Scientist: The target is a DUF86 domain-containing protein from Thermococci.

Target sequence: MNVEYIVESIELIKEAMPDSLEEFKLMGLAKDGIYKRLEFAIQALLEGLSELGRKREIIALSYSDLIRSLEEKGILPKETAEKAEFLAQLREVLIYDYDLMNDEIAFRNMEEYIEYVRELLEFLRGVEG

Starting minibinder: GLQDAIRRIEAIVRRAIDSMDATGAGDAAQAVVDSDDNTPAEKAELRGVVKRLTTVFLKPKER

The predicted pose of the binder on its target:
Amino acid sequence: MNVEYIVESIELIKEAMPDSLEEFKLMGLAKDGIYKRLEFAIQALLEGLSELGRKREIIALSYSDLIRSLEEKGILPKETAEKAEFLAQLREVLIYDYDLMNDEIAFRNMEEYIEYVRELLEFLRGVEG
Amino acid sequence: GLQDAIRRIEAIVRRAIDSMDATGAGDAAQAVVDSDDNTPAEKAELRGVVKRLTTVFLKPKER
């Protein structure tokens, strides 16, 4: 799992986020950069979950299946699994439904998205130790 | 077809987002999935679409 990339992505997104929704709407390509960096940070986390699944000999058809299996085996706490599932779905939206990204929802929730990323990262770092 | 069903689900979710009112949006999206116009394979893919859009955009605040 690329820890440095995830940490840097969190910091870059936080530095780039403006103080107001109006400013966020006016960012142009820089806003697309925030969304893309969020997608890639989530992808790096999900790759870490996939590696954890491999070590536990879990066979999964999707990240949602992987997360559910890790929870069922007691490896992921319920709350962590719920946040990981949310991030997995958010990544799918960023890839397949990008035109539905709503600036108001993203602006209001970006701090929560980043917090979920940080929480899952901390969990994965803890189990690797 | 599948593309048209996806666009209908997207429209339902977009309306809920724009109005800030998700009442009935999940049921409406599910009705698109359950249409007799969709094959079993198409319904499976549409369930994935509904899941990710409702999870990200229509999730209750306090879950």

All structures and outcomes here are computed predictions, with no experiment to confirm them.

The first candidate is T55L+F57L, in the binder's third helix. What happens?

Colleague: T55 rests against target F86 and Q89, and F57 against V93, L100, M101 and I105. The modelled interaction gets much weaker, with no reliable placement of the binder. Leucine may fit one or both sites poorly, but the effects can't be separated.

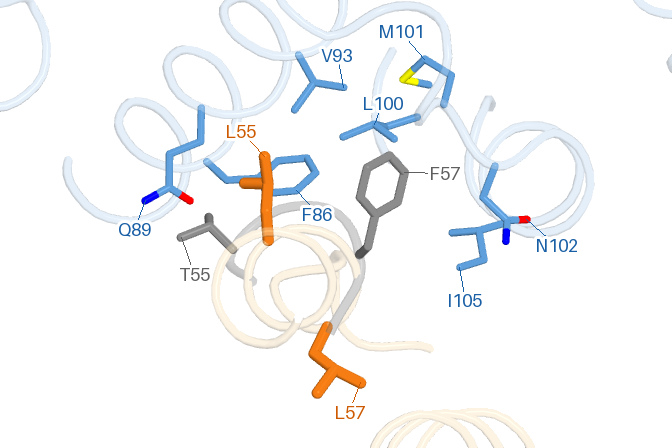
T55L+F57L near target F86, Q89, V93 and L100, with old side chains gray, new ones orange and target residues blue. The close-ups each come from a single predicted structure, whose polar contacts are dashed; the text counts only contacts that most of the models share.

Scientist: What about R63K, where the binder's terminal arginine grazes target Y116?

Colleague: Predicted binding is essentially unchanged, so arginine stays. Lysine finds no lasting partner, and there was probably little to lose.

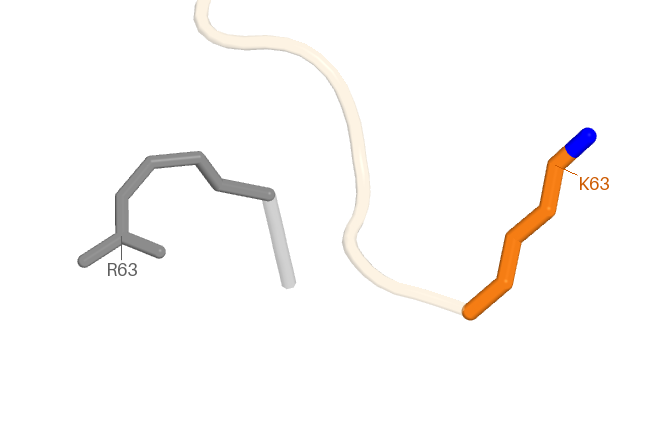
R63K, with the old binder overlaid on the new pose and no target residue close enough to draw.

Scientist: Binder V56, in helix 3, nestles against target Q89, L90 and V93. How does V56R fare?

Colleague: It brings a large predicted loss and leaves the bound arrangement uncertain. A long, charged side chain probably suits this largely nonpolar patch badly.

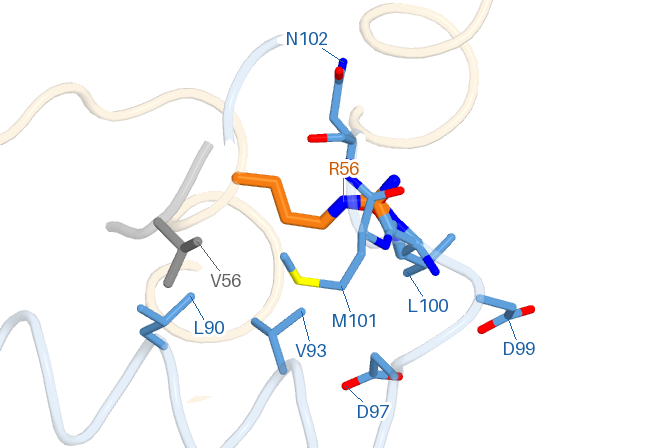
V56R with target residues including L90, V93, D97 and L100.

Scientist: And E45A+V56I? That changes the same valine, plus a helix 3 glutamate with no stable target contact.

Colleague: It underperforms badly in silico, and no convincing complex emerges. Even one extra carbon may crowd position 56, although E45A could also be responsible.

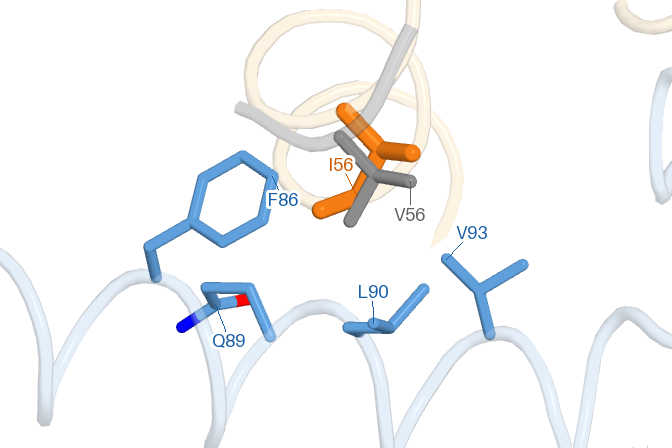
V56I beside target F86, Q89, L90 and V93.

Scientist: Binder K61, late in helix 3, sits close to target R108. What does K61L do?

Colleague: The modelled interaction gets much stronger, and this becomes the working design. L61 lies against target I105, while binder M20 gains contact with target E104. The likely benefit is trading repulsion between positive charges for hydrophobic packing.

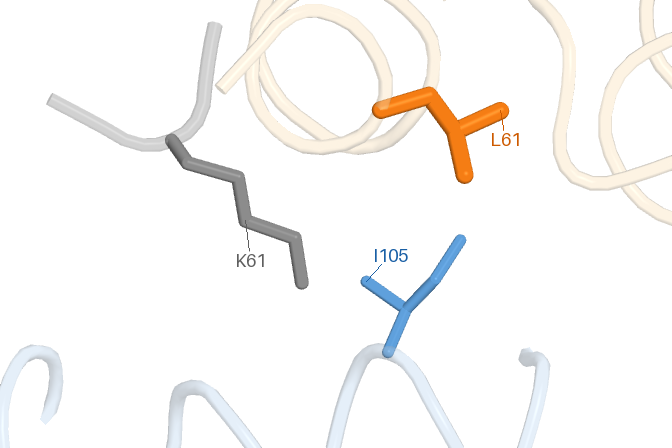
K61L beside target I105, with the old binder overlaid on the new pose.

Scientist: Next is G48T, at a helix 3 glycine with no consistent partner on the target.

Colleague: The prediction hardly moves, so it isn't kept. Threonine has no steady partner either. Binder R52 gains contact with target Y96, apparently to little effect.

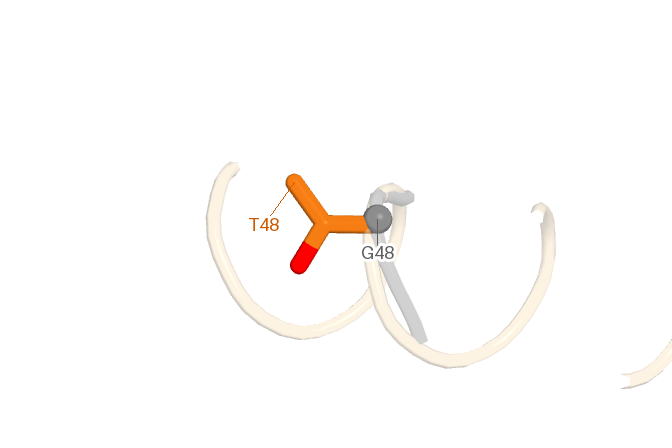
G48T, with no target residue near enough to show.

Scientist: What about R52H+T55S, both in helix 3?

Colleague: R52 lies along target Q89, E92 and V93 and forms a salt bridge with D97, while T55 meets target F86 and Q89. The pair is predicted to impair binding severely, and the binder's position becomes unclear. Histidine lacks arginine's reach and dependable charge, which may matter, but serine also gives up a methyl group.

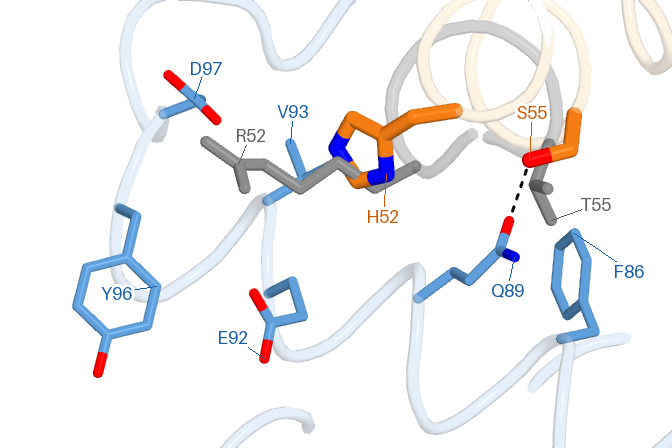
R52H+T55S with target F86, Q89, E92, V93, Y96 and D97.

Scientist: V56Q+P60I changes the valine on target Q89, L90 and V93, and a helix 3 proline that brushes target N109. The result?

Colleague: A large predicted loss, without a trustworthy bound structure. Glutamine may be too long and polar for the valine's site, though P60I's share is unknown.

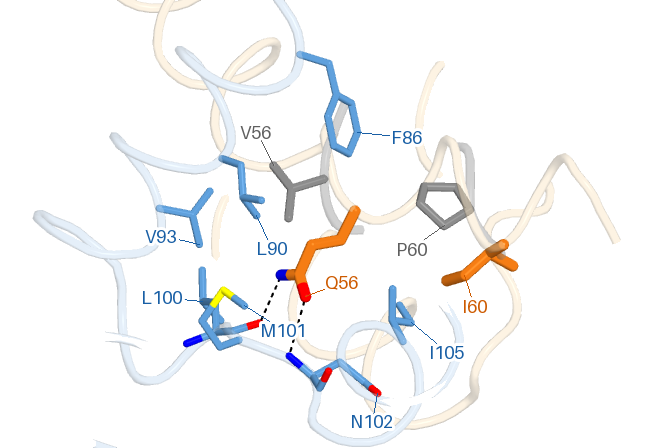
V56Q+P60I with target residues including F86, L90, V93 and I105.

Scientist: In the working design, R63 hydrogen-bonds to target N109 and forms a salt bridge with E112. Does R63K matter here?

Colleague: The two come out about level in silico, and R63 remains. Lysine holds neither contact, suggesting they contribute little.

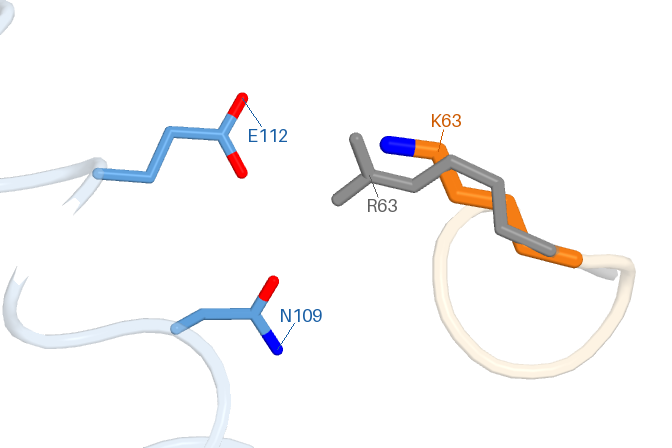
R63K near target N109 and E112.

Scientist: How does G48R compare, given that the glycine makes no lasting target contact?

Colleague: It is predicted to improve binding and joins the working design. R48 has no stable partner. Binder R52 gains contact with target Y96, but it did so with G48T too, so the contacts don't explain the gain. Added positive charge might complement this acidic target surface from a distance.

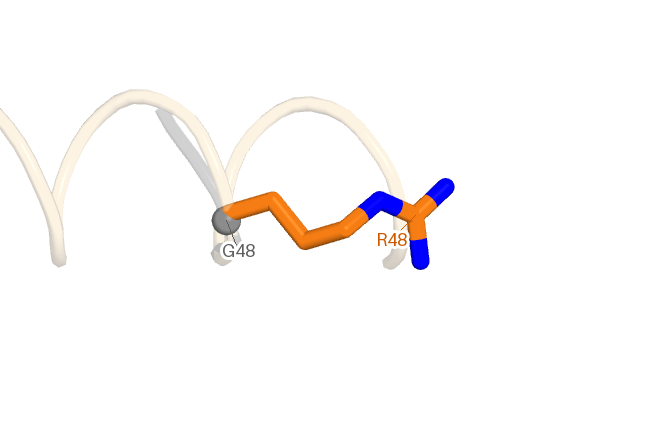
G48R, with no target residue within drawing range.

Scientist: Binder L61 rests on target I105. What happens with L61F?

Colleague: The modelled interaction becomes far weaker. Phenylalanine doesn't settle on the target, and binder M20 loses target E104, although binder K59 picks up target F86. The ring is probably the wrong shape, so being hydrophobic seems insufficient here.

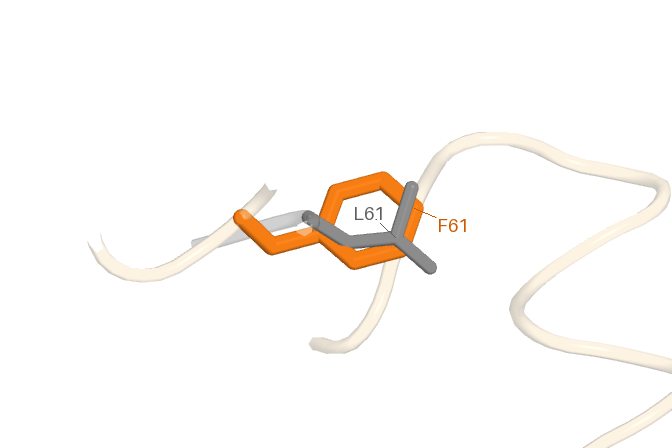
L61F, with the old binder overlaid on the new pose and no target residue close enough to draw.

Scientist: And R63K with R48 in place? Binder R63 still engages target N109 and E112.

Colleague: There is no appreciable predicted change, and it isn't adopted. Lysine keeps the E112 salt bridge but drops the N109 hydrogen bond, which looks dispensable.

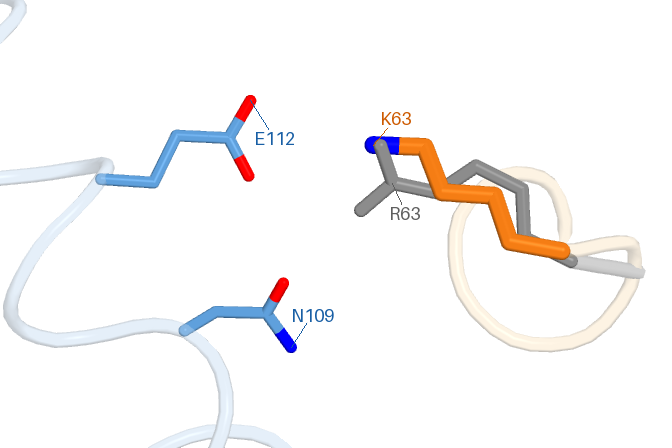
R63K alongside target N109 and E112.

Scientist: V56F puts a ring where valine meets target Q89, L90 and V93. How does that do?

Colleague: It underperforms by a wide margin in silico. F56 keeps those neighbors and adds target F86, and binder P60 reaches target I105. However, binder I17 loses I105, and binder K51 loses both its salt bridge to target E85 and its contact with Q89. The extra bulk plausibly shifts the binder at the expense of other contacts.

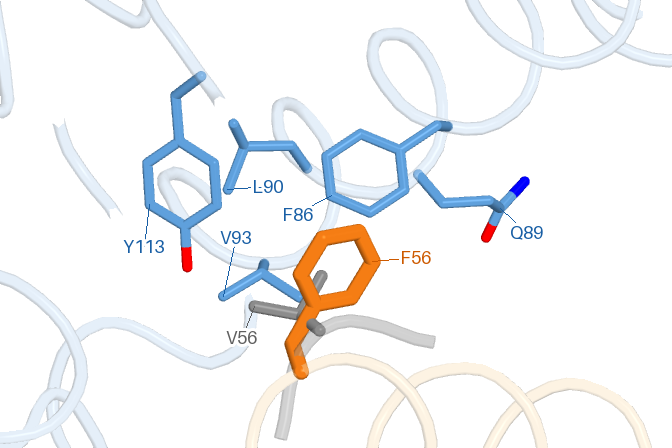
V56F among target F86, Q89, L90, V93 and Y113.

Scientist: What about E10A+P60Q? Binder E10, in helix 1, is near target D97, and P60 skims target N109.

Colleague: That gives a predicted gain, and both mutations enter the working design. A10 lightly touches target L100, and Q60 grazes F86 and N109. With such slight contacts, relief of repulsion between negative charges is a plausible cause. Replacing proline could also help the helix, and neither mutation appears alone.

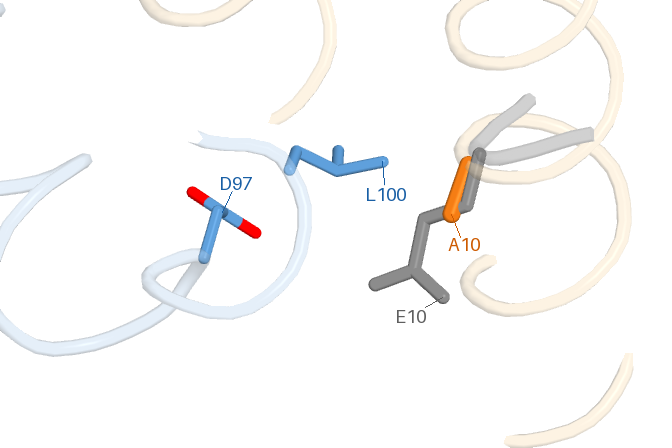
E10A near target D97 and L100.

Scientist: Binder R52 now lies across target Q89, E92, V93 and Y96, with salt bridges to E92 and D97. What does R52I do?

Colleague: Predicted binding falls sharply, and the binder has no dependable placement. Isoleucine is shorter and uncharged, so losing the salt bridges is a likely cause.

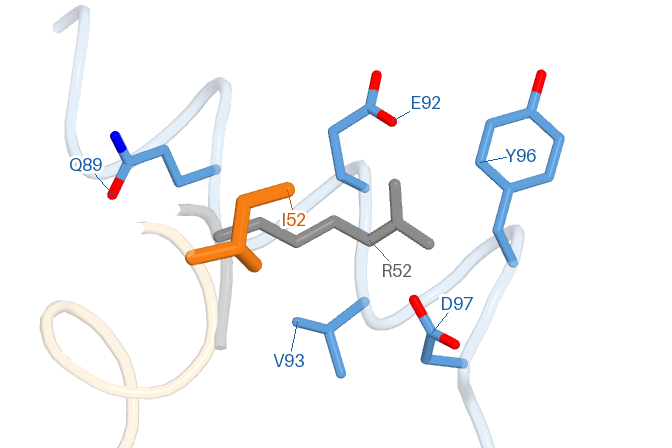
R52I with target Q89, E92, V93, Y96 and D97.

Scientist: And R52V, replacing that same arginine and its contacts?

Colleague: This is also a large predicted loss, with no well-defined complex. As with isoleucine, a short nonpolar branch presumably can't supply the reach or the charge.

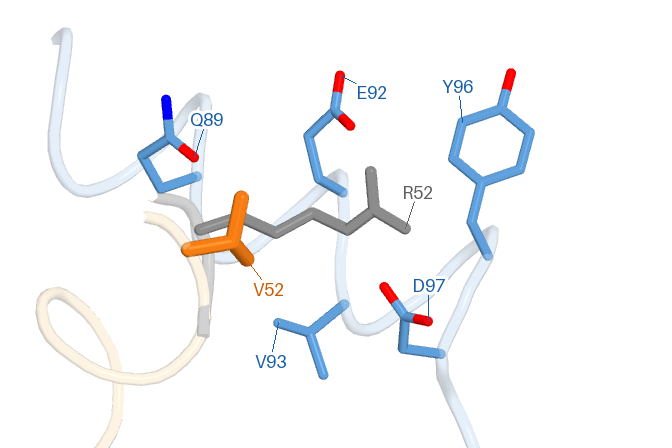
R52V with target Q89, E92, V93, Y96 and D97.

Scientist: How does R63K fare alongside A10 and Q60, where the arginine again meets target N109 and E112?

Colleague: The modelled interaction holds steady, so the working design keeps R63. Lysine retains only the E112 salt bridge, consistent with a tolerant chain end.

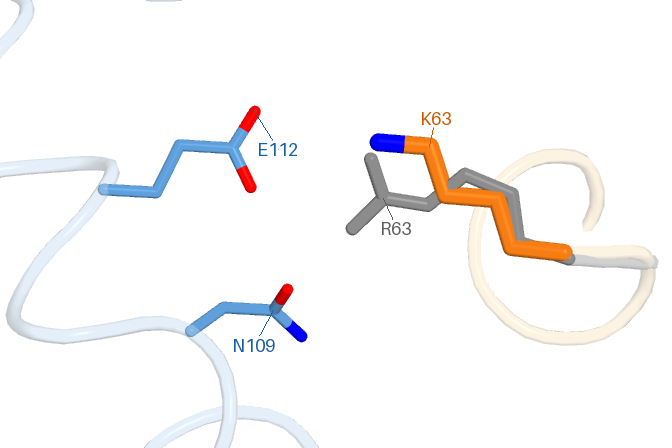
R63K beside target N109 and E112.

Scientist: What about R52P+Q60A? R52 spans target Q89, V93 and Y96 and pairs with E92 and D97, while Q60 just reaches target F86 and N109.

Colleague: It is predicted to impair binding greatly. P52 touches only target Q89 and E92, and A60 brushes I105 and N109. Binder F57 gains target I105, while binder R63 loses its bridge to E112. Proline removes the salt bridges at 52 and may distort the helix, though Q60A could contribute.

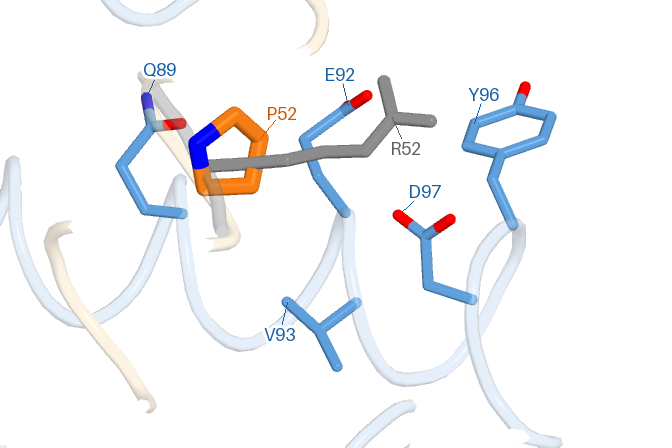
R52P with target Q89, E92, V93, Y96 and D97.

Scientist: Which candidate ranks highest overall?

Colleague: The one carrying E10A+G48R+P60Q+K61L. It far outperforms the starting design in silico, and its interface is confidently predicted.

Its sequence: GLQDAIRRIAAIVRRAIDSMDATGAGDAAQAVVDSDDNTPAEKAELRRVVKRLTTVFLKQLER

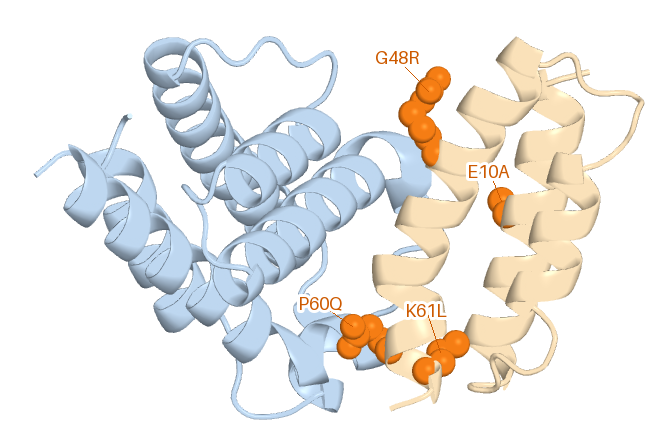
The final complex, with the target pale blue, the binder pale orange and side chains that differ from the start as orange spheres.

Scientist: So what does this target want from a binder?

Colleague: The predictions favor an interface built on binder helix 3. It has arginine at 52 to reach target E92 and D97, a compact valine at 56 against target Q89, L90 and V93, and leucine at 61 on target I105. Binder T55, on target F86 and Q89, and F57, on target V93, L100 and M101, seem worth keeping, though neither is changed alone.

Other modelled contacts are never varied. Binder R14 pairs with target D99, K51 with target E85, I17 touches target N102, and L53 meets target D97 and L100. Around the edge, the predictions favor arginine at binder position 48, and alanine at 10 together with glutamine at 60, while 63 accepts arginine or lysine.

They argue against shorter, uncharged residues at binder position 52, larger ones at 56 and phenylalanine at 61, and probably against placing like charges beside target R108 or D97.